Interviewer: Which surface of the target does the binder cover?

Designer: A long, largely hydrophobic helical face, edged with charges, on a WXG100 family type VII secretion target from Streptomyces mirabilis. All structures and binding outcomes here are predictions, with no affinity measurements behind them.

Interviewer: The target sequence is MTAQYSMTFAQVNAVVQDLFAASRSIQEEMQKLDGDVKRLMSQWDGSAVEAYGVAQRDWNQAIATQMTTLQSAGSTLEAVAGNTLRVEQQNTAMFGGR

The starting minibinder is MRFRRRRRRRRRRERDDDDDDDDDEDIARIRFRQKNIIELNEEAIEKLRLAGEFFKKTGNDDAGPFAENVEEAAGFNFSGFDEA

Structure prediction before any mutation:
Amino acid sequence: MTAQYSMTFAQVNAVVQDLFAASRSIQEEMQKLDGDVKRLMSQWDGSAVEAYGVAQRDWNQAIATQMTTLQSAGSTLEAVAGNTLRVEQQNTAMFGGR
Amino acid sequence: MRFRRRRRRRRRRERDDDDDDDDDEDIARIRFRQKNIIELNEEAIEKLRLAGEFFKKTGNDDAGPFAENVEEAAGFNFSGFDEA
Repeated sequence: MTAQYSMTFAQVNAVVQDLFAASRSIQEEMQKLDGDVKRLMSQWDGSAVEAYGVAQRDWNQAIATQMTTLQSAGSTLEAVAGNTLRVEQQNTAMFGGR
Repeated sequence: MRFRRRRRRRRRRERDDDDDDDDDEDIARIRFRQKNIIELNEEAIEKLRLAGEFFKKTGNDDAGPFAENVEEAAGFNFSGFDEA
């Protein structure tokens, strides 16, 4: 009940910003992870390198898909929030009114 | 042969007088970054679940696609490197 009202424009915008920040931090960690894995693999034999390289690429692909999902959710969140905010402002202005 | 052998061809010059192993440090750094990524994703998913409950109450047509995106994000699996 109170949480429904608090999940209006201001809270939705904070969630969107948190999603963008998480996506960017994940991208940064992925780039560092990729570098670290490649450096480690340069020290291994071919068969171990090949197996680990496959796992690395699978992980990178999975993370890329995850980030696309987060960005899509953020866009949807913005769209729904804009519509919801308009309706709530029309019906009531009693959230502290100010 | 142990998993710590690491298949190094000639990488033992740094530990000729010490038992510490550069591969152990590299593996630890990799696991630390994976953990950071997993935690960042979990934080984002928790916020999306909260927003999803809000959207269900709005009746907005976009609530369905949003719920699907949250389910996909919540189902993400990082297995593939955990065994390293």

Each variant is compared with the baseline, the best design so far. What does R7L/R33F do?

Designer: Predicted affinity is lower. Binder Leu7 gains contact with target Trp44, but Phe33, though still against target Lys32 and Leu33, loses arginine's salt bridges to Glu29 and Asp36. That acidic patch may need a polar partner.

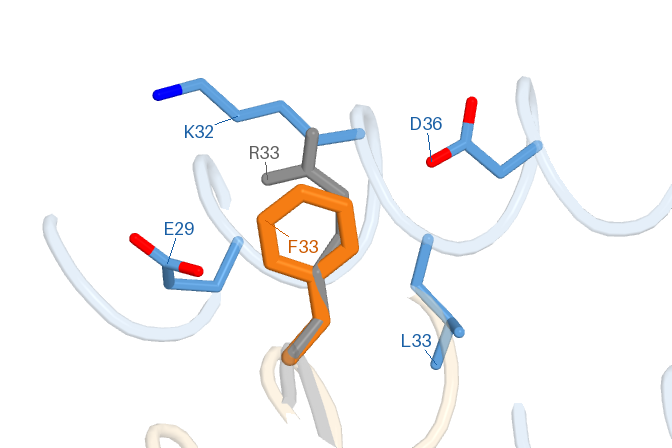
R33F beside target Glu29, Lys32, Leu33 and Asp36, with the old side chain gray, the new one orange and target residues blue. Each close-up shows one of several predicted models, with close polar atoms joined by dashes; some don't hold up in repeat predictions, and the text doesn't count them.

Interviewer: And L50F/E72L?

Designer: The predicted effect is neutral. Binder Phe50 reaches target Gln11 and Leu72 grazes target Gln66 and Thr69, while binder Asp26 loses its salt bridge to target Arg39.

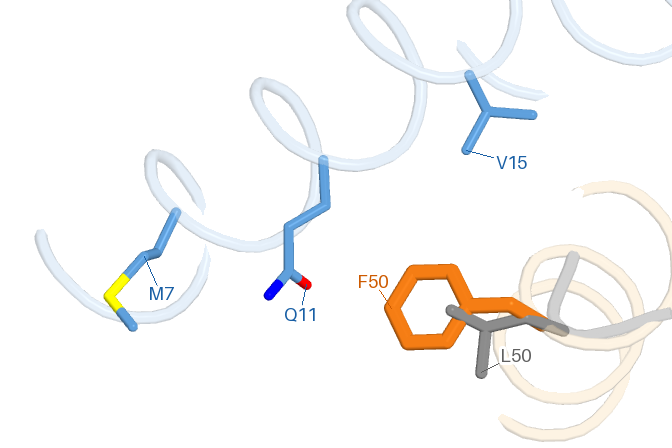
L50F with target Met7, Gln11 and Val15.

Interviewer: What about I30E/I45V/F78M?

Designer: Predicted affinity hardly moves. Binder Glu30 gives up packing against target Asp36, Val37 and Leu40 but hydrogen-bonds to Tyr52, perhaps in compensation. Binder Val45 remains marginal, and Met78 keeps target Ile63 while losing Trp59.

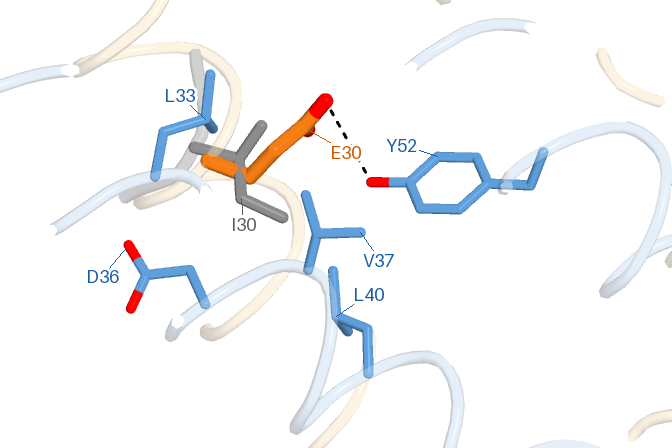
I30E with target Leu33, Val37, Leu40 and Tyr52.

Interviewer: How does R33H/G52L fare?

Designer: The predicted effect is positive, making this the baseline. Binder His33 keeps arginine's packing and hydrogen-bonds to target Glu29, as binder Asn36 now does too. It also removes a positive charge beside target Lys32. Binder Leu52 has no steady contact, but leucine favors a helix more than glycine does, so either mutation could be responsible.

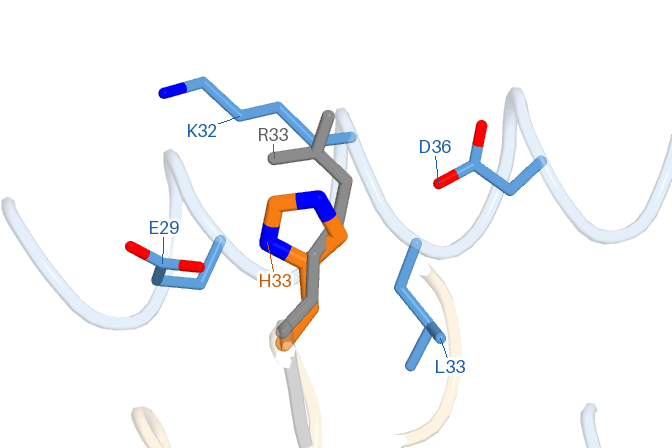
R33H with target Glu29, Lys32 and Leu33.

Interviewer: What happens with R2Q/A73R?

Designer: Predicted affinity drops. Binder position 2 stays off the interface. Binder Ala73 has a backbone hydrogen bond to target Gln66, whereas arginine only brushes that residue and Thr65, suggesting a poor fit for a long side chain.

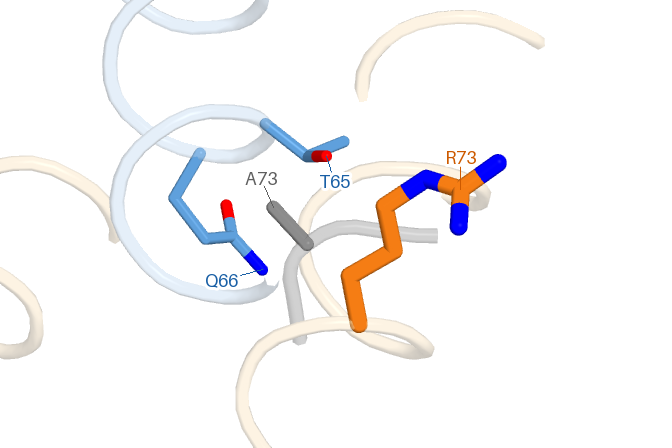
A73R near target Thr65 and Gln66, with the old binder laid onto the new pose.

Interviewer: And M1Y/I37M?

Designer: There is no real change in predicted affinity. Binder Met37 adds target Leu33 and Trp59 to isoleucine's contacts, while Tyr1 makes no lasting contact. More contacts need not mean a better fit.

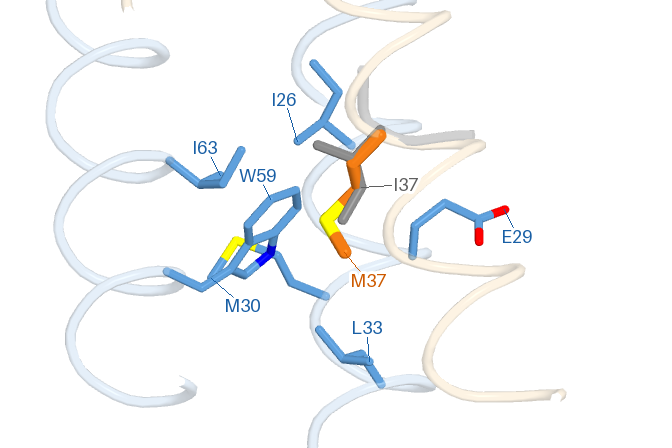
I37M among target Ile26, Met30, Leu33, Trp59 and Ile63.

Interviewer: What comes of F3A/L48A?

Designer: Predicted affinity is higher, and both mutations are kept. Binder Ala3 loses phenylalanine's contact with target Tyr52, and Ala48 keeps target Leu19 but loses Ala73. Meanwhile, binder Pro65 reaches target Thr76 and Phe81 reaches target Ile63. Less bulk may let the helices settle, though the contacts don't establish that.

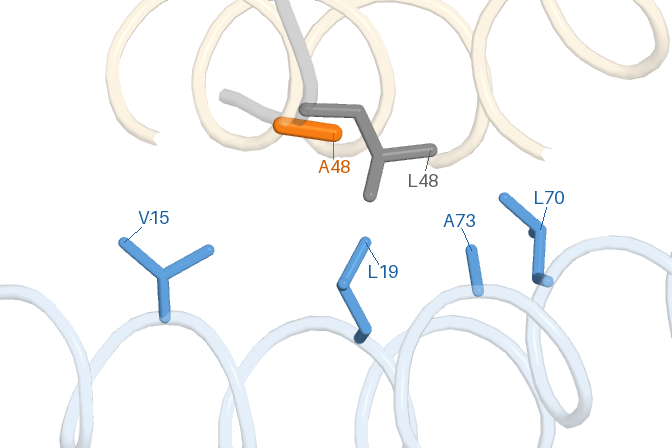
L48A with target Leu19 and Ala73.

Interviewer: How about D23N/N60D?

Designer: Predicted affinity holds level. Binder position 23 still rests against target Leu40, and position 60 still hydrogen-bonds to target Thr84. Neither contact seems to depend on charge.

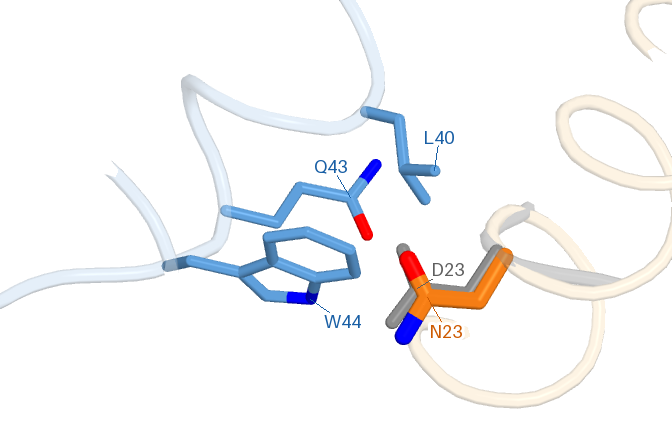
D23N with target Leu40, Gln43 and Trp44.

Interviewer: And R6Q/R13K/A51L?

Designer: The predicted effect is strongly negative. Binder positions 6 and 13 have no steady contacts. Where Ala51 touches target Leu77, leucine also reaches Met7, Val12 and Val15. However, the salt bridge from binder Asp26 to target Arg39 disappears, so the added bulk may disturb the wider fit.

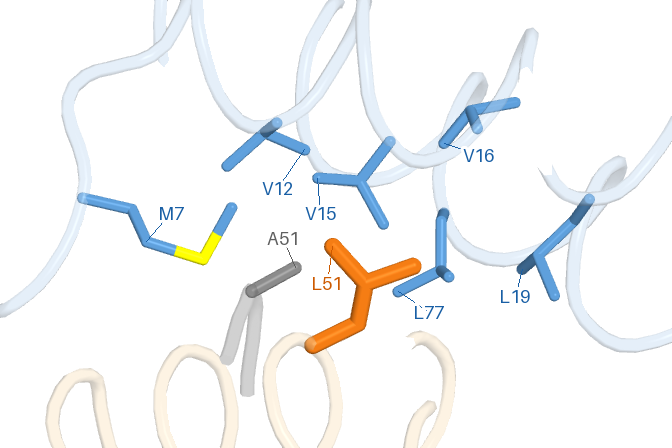
A51L with target Met7, Val12, Val15 and Leu77.

Interviewer: What does A51L/N69K/N77D give?

Designer: Much lower predicted affinity. Binder Leu51 again reaches target Val12 and Val15, and the same salt bridge goes. Binder Lys69 loses asparagine's hydrogen bonds to target Thr76 and the Ser72 backbone, another possible cost. Binder position 77 stays clear of the target.

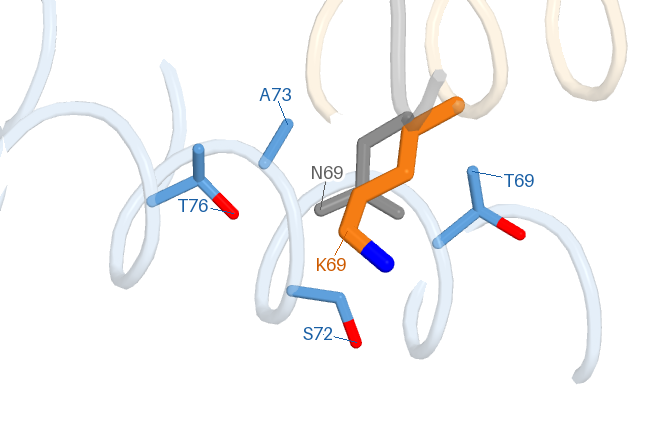
N69K with target Ser72, Ala73 and Thr76.

Interviewer: And R29F/A51L?

Designer: Predicted affinity falls sharply. Binder Phe29 leaves the interface, giving up arginine's salt bridge to target Asp36. Binder Leu51 packs much as before. As the shared mutation, it looks poorly accommodated in this baseline, although it never appears alone.

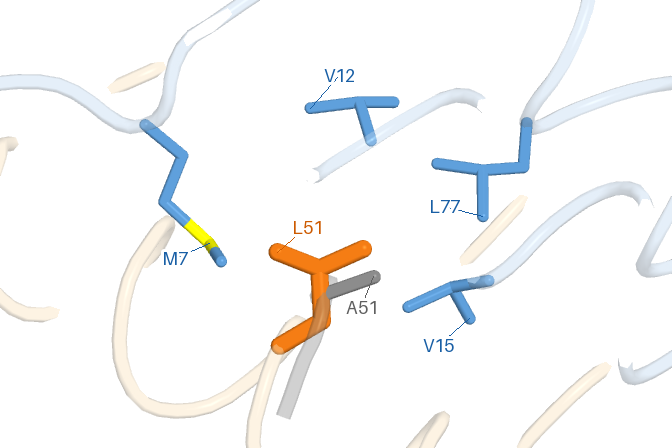
A51L with target Met7, Val12, Val15 and Leu77.

Interviewer: What about F55S/P65S?

Designer: The predicted effect is negligible. Binder Phe55 covers target Val12, Leu77, Val80, Ala81 and Thr84, whereas serine only skims Val80. Binder Ser65 retains target Thr76. Replacing a helical proline might offset the lost packing, as might binder Phe54 meeting target Val80.

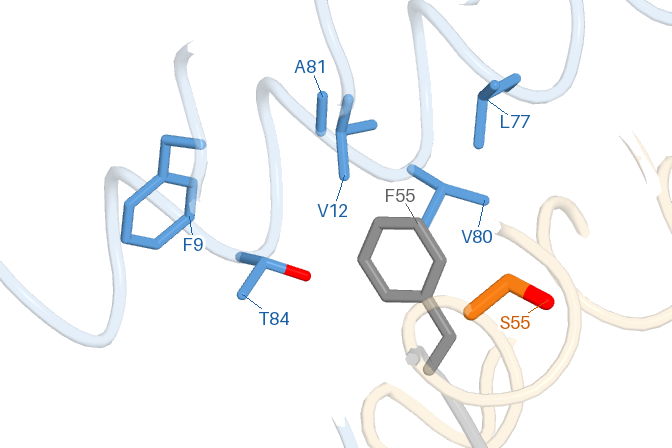
F55S with target Val12, Leu77, Val80, Ala81 and Thr84.

Interviewer: How does M1R/K57L/N69H compare?

Designer: Its predicted effect is negative. Binder His69 lies against target Ser72, Ala73 and Thr76 but, like lysine, lacks asparagine's hydrogen bonds. Binder Leu57 also loses contact with target Tyr5, so the cause is uncertain. Binder Arg1 makes no steady contact.

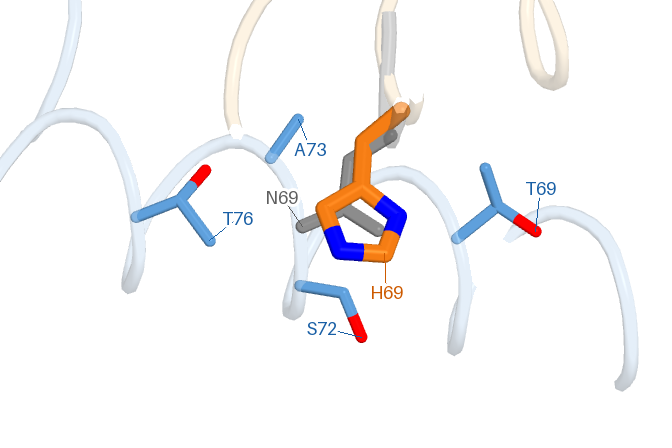
N69H with target Ser72, Ala73 and Thr76.

Interviewer: And R13K/A51L/F66M?

Designer: Predicted affinity rises, and this becomes the baseline. Binder Lys13 stays off the interface, while Leu51 packs against target Val12, Val15 and Leu77. Binder position 66, now methionine, releases that same Leu77 and lies along target Ser72, Ala73 and Thr76. The pose shifts, and binder Gln34, Ile37 and Ile38 meet target Trp59.

Interviewer: How does that square with the earlier A51L variants?

Designer: They all retain binder Phe66, and one also carries R13K. I infer that leucine and phenylalanine crowd each other near target Leu77, and that flexible methionine makes room.

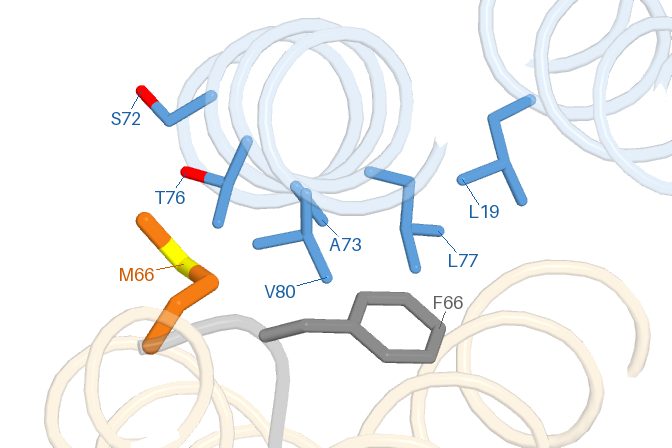
F66M with target Ser72, Ala73, Thr76 and Leu77.

Interviewer: What does R6Q/A73M do?

Designer: Predicted affinity is far lower. Binder Met73 touches target Gln66 but loses the backbone hydrogen bond, as arginine does. The pose shifts, separating binder Ile45 from target Leu70 and binder Leu52 from target Leu77. Binder Gln6 has no steady contact.

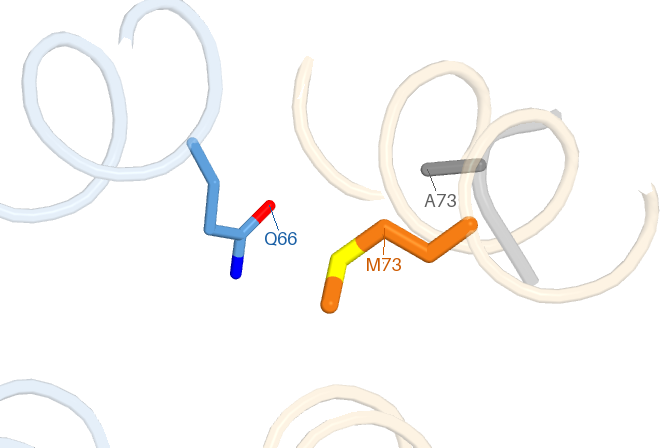
A73M beside target Gln66, with the old binder laid onto the new pose.

Interviewer: And R6Q/V70L?

Designer: There is a large negative predicted effect. Binder Leu70 presses against target Thr69 and Ala73, which valine only grazes, while binder Ser79 loses its backbone hydrogen bond to target Trp59. Crowding is plausible, but every variant containing R6Q has much lower predicted affinity, so it may contribute despite making no steady contact.

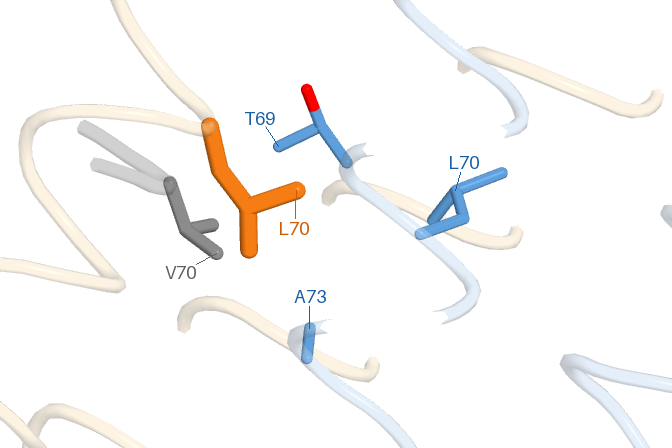
V70L with target Thr69, Leu70 and Ala73.

Interviewer: What about I30L/F54Y/F76Y?

Designer: Predicted affinity is lower. Binder Leu30 keeps isoleucine's hydrophobic partners but loses target Asp36. Binder Tyr54 gains target Gln4 and Tyr5, and Tyr76 gains target Ala62. Binder Ser79 again loses its bond to target Trp59, though no single mutation can be blamed.

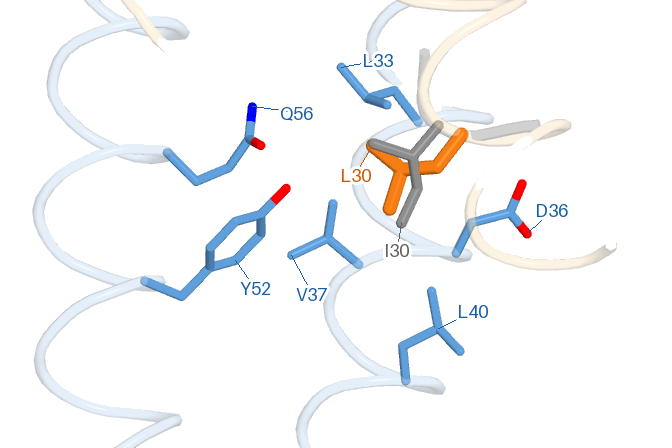
I30L with target Leu33, Asp36, Val37 and Leu40.

Interviewer: Which design is best overall?

Designer: The one carrying F3A/R13K/R33H/L48A/A51L/G52L/F66M, with a confidently modelled interface and much higher predicted affinity than the start.

Its sequence is MRARRRRRRRRRKERDDDDDDDDDEDIARIRFHQKNIIELNEEAIEKARLLLEFFKKTGNDDAGPMAENVEEAAGFNFSGFDEA

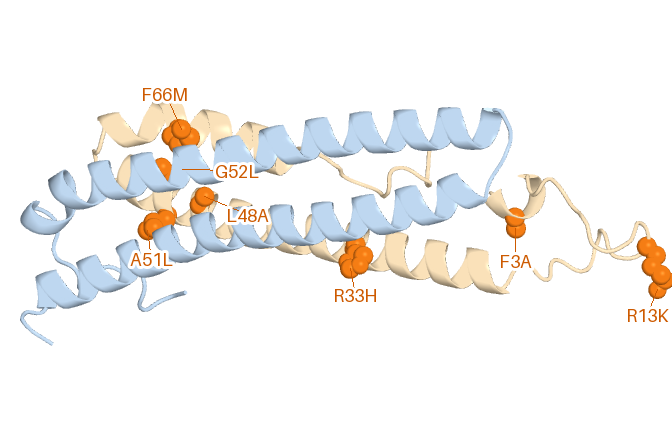
The final complex, with the target pale blue, the binder pale orange and side chains that differ from the start as orange spheres.

Interviewer: So what does this target want from a binder?

Designer: The predictions favor hydrophobic side chains sized to fit together. Binder Ile30, Ile37, Ile38, Phe78 and Phe81 cover the region around target Leu33, Trp59 and Ile63. Further along, small Ala48 faces target Leu19, and Leu51 suits target Val12, Val15 and Leu77 when paired with Met66.

Polar partners are favored too: binder His33 for target Glu29, Arg29 for target Asp36, Lys47 for target Asp18, and probably asparagine at binder position 69. Binder positions 23, 55 and 60 appear more tolerant.

The predictions lean against Leu51 alongside Phe66, phenylalanine at binder positions 29 or 33, enlarging binder Val70 or Ala73, and possibly R6Q. Since these mutations all come in combinations, each individual preference remains an inference.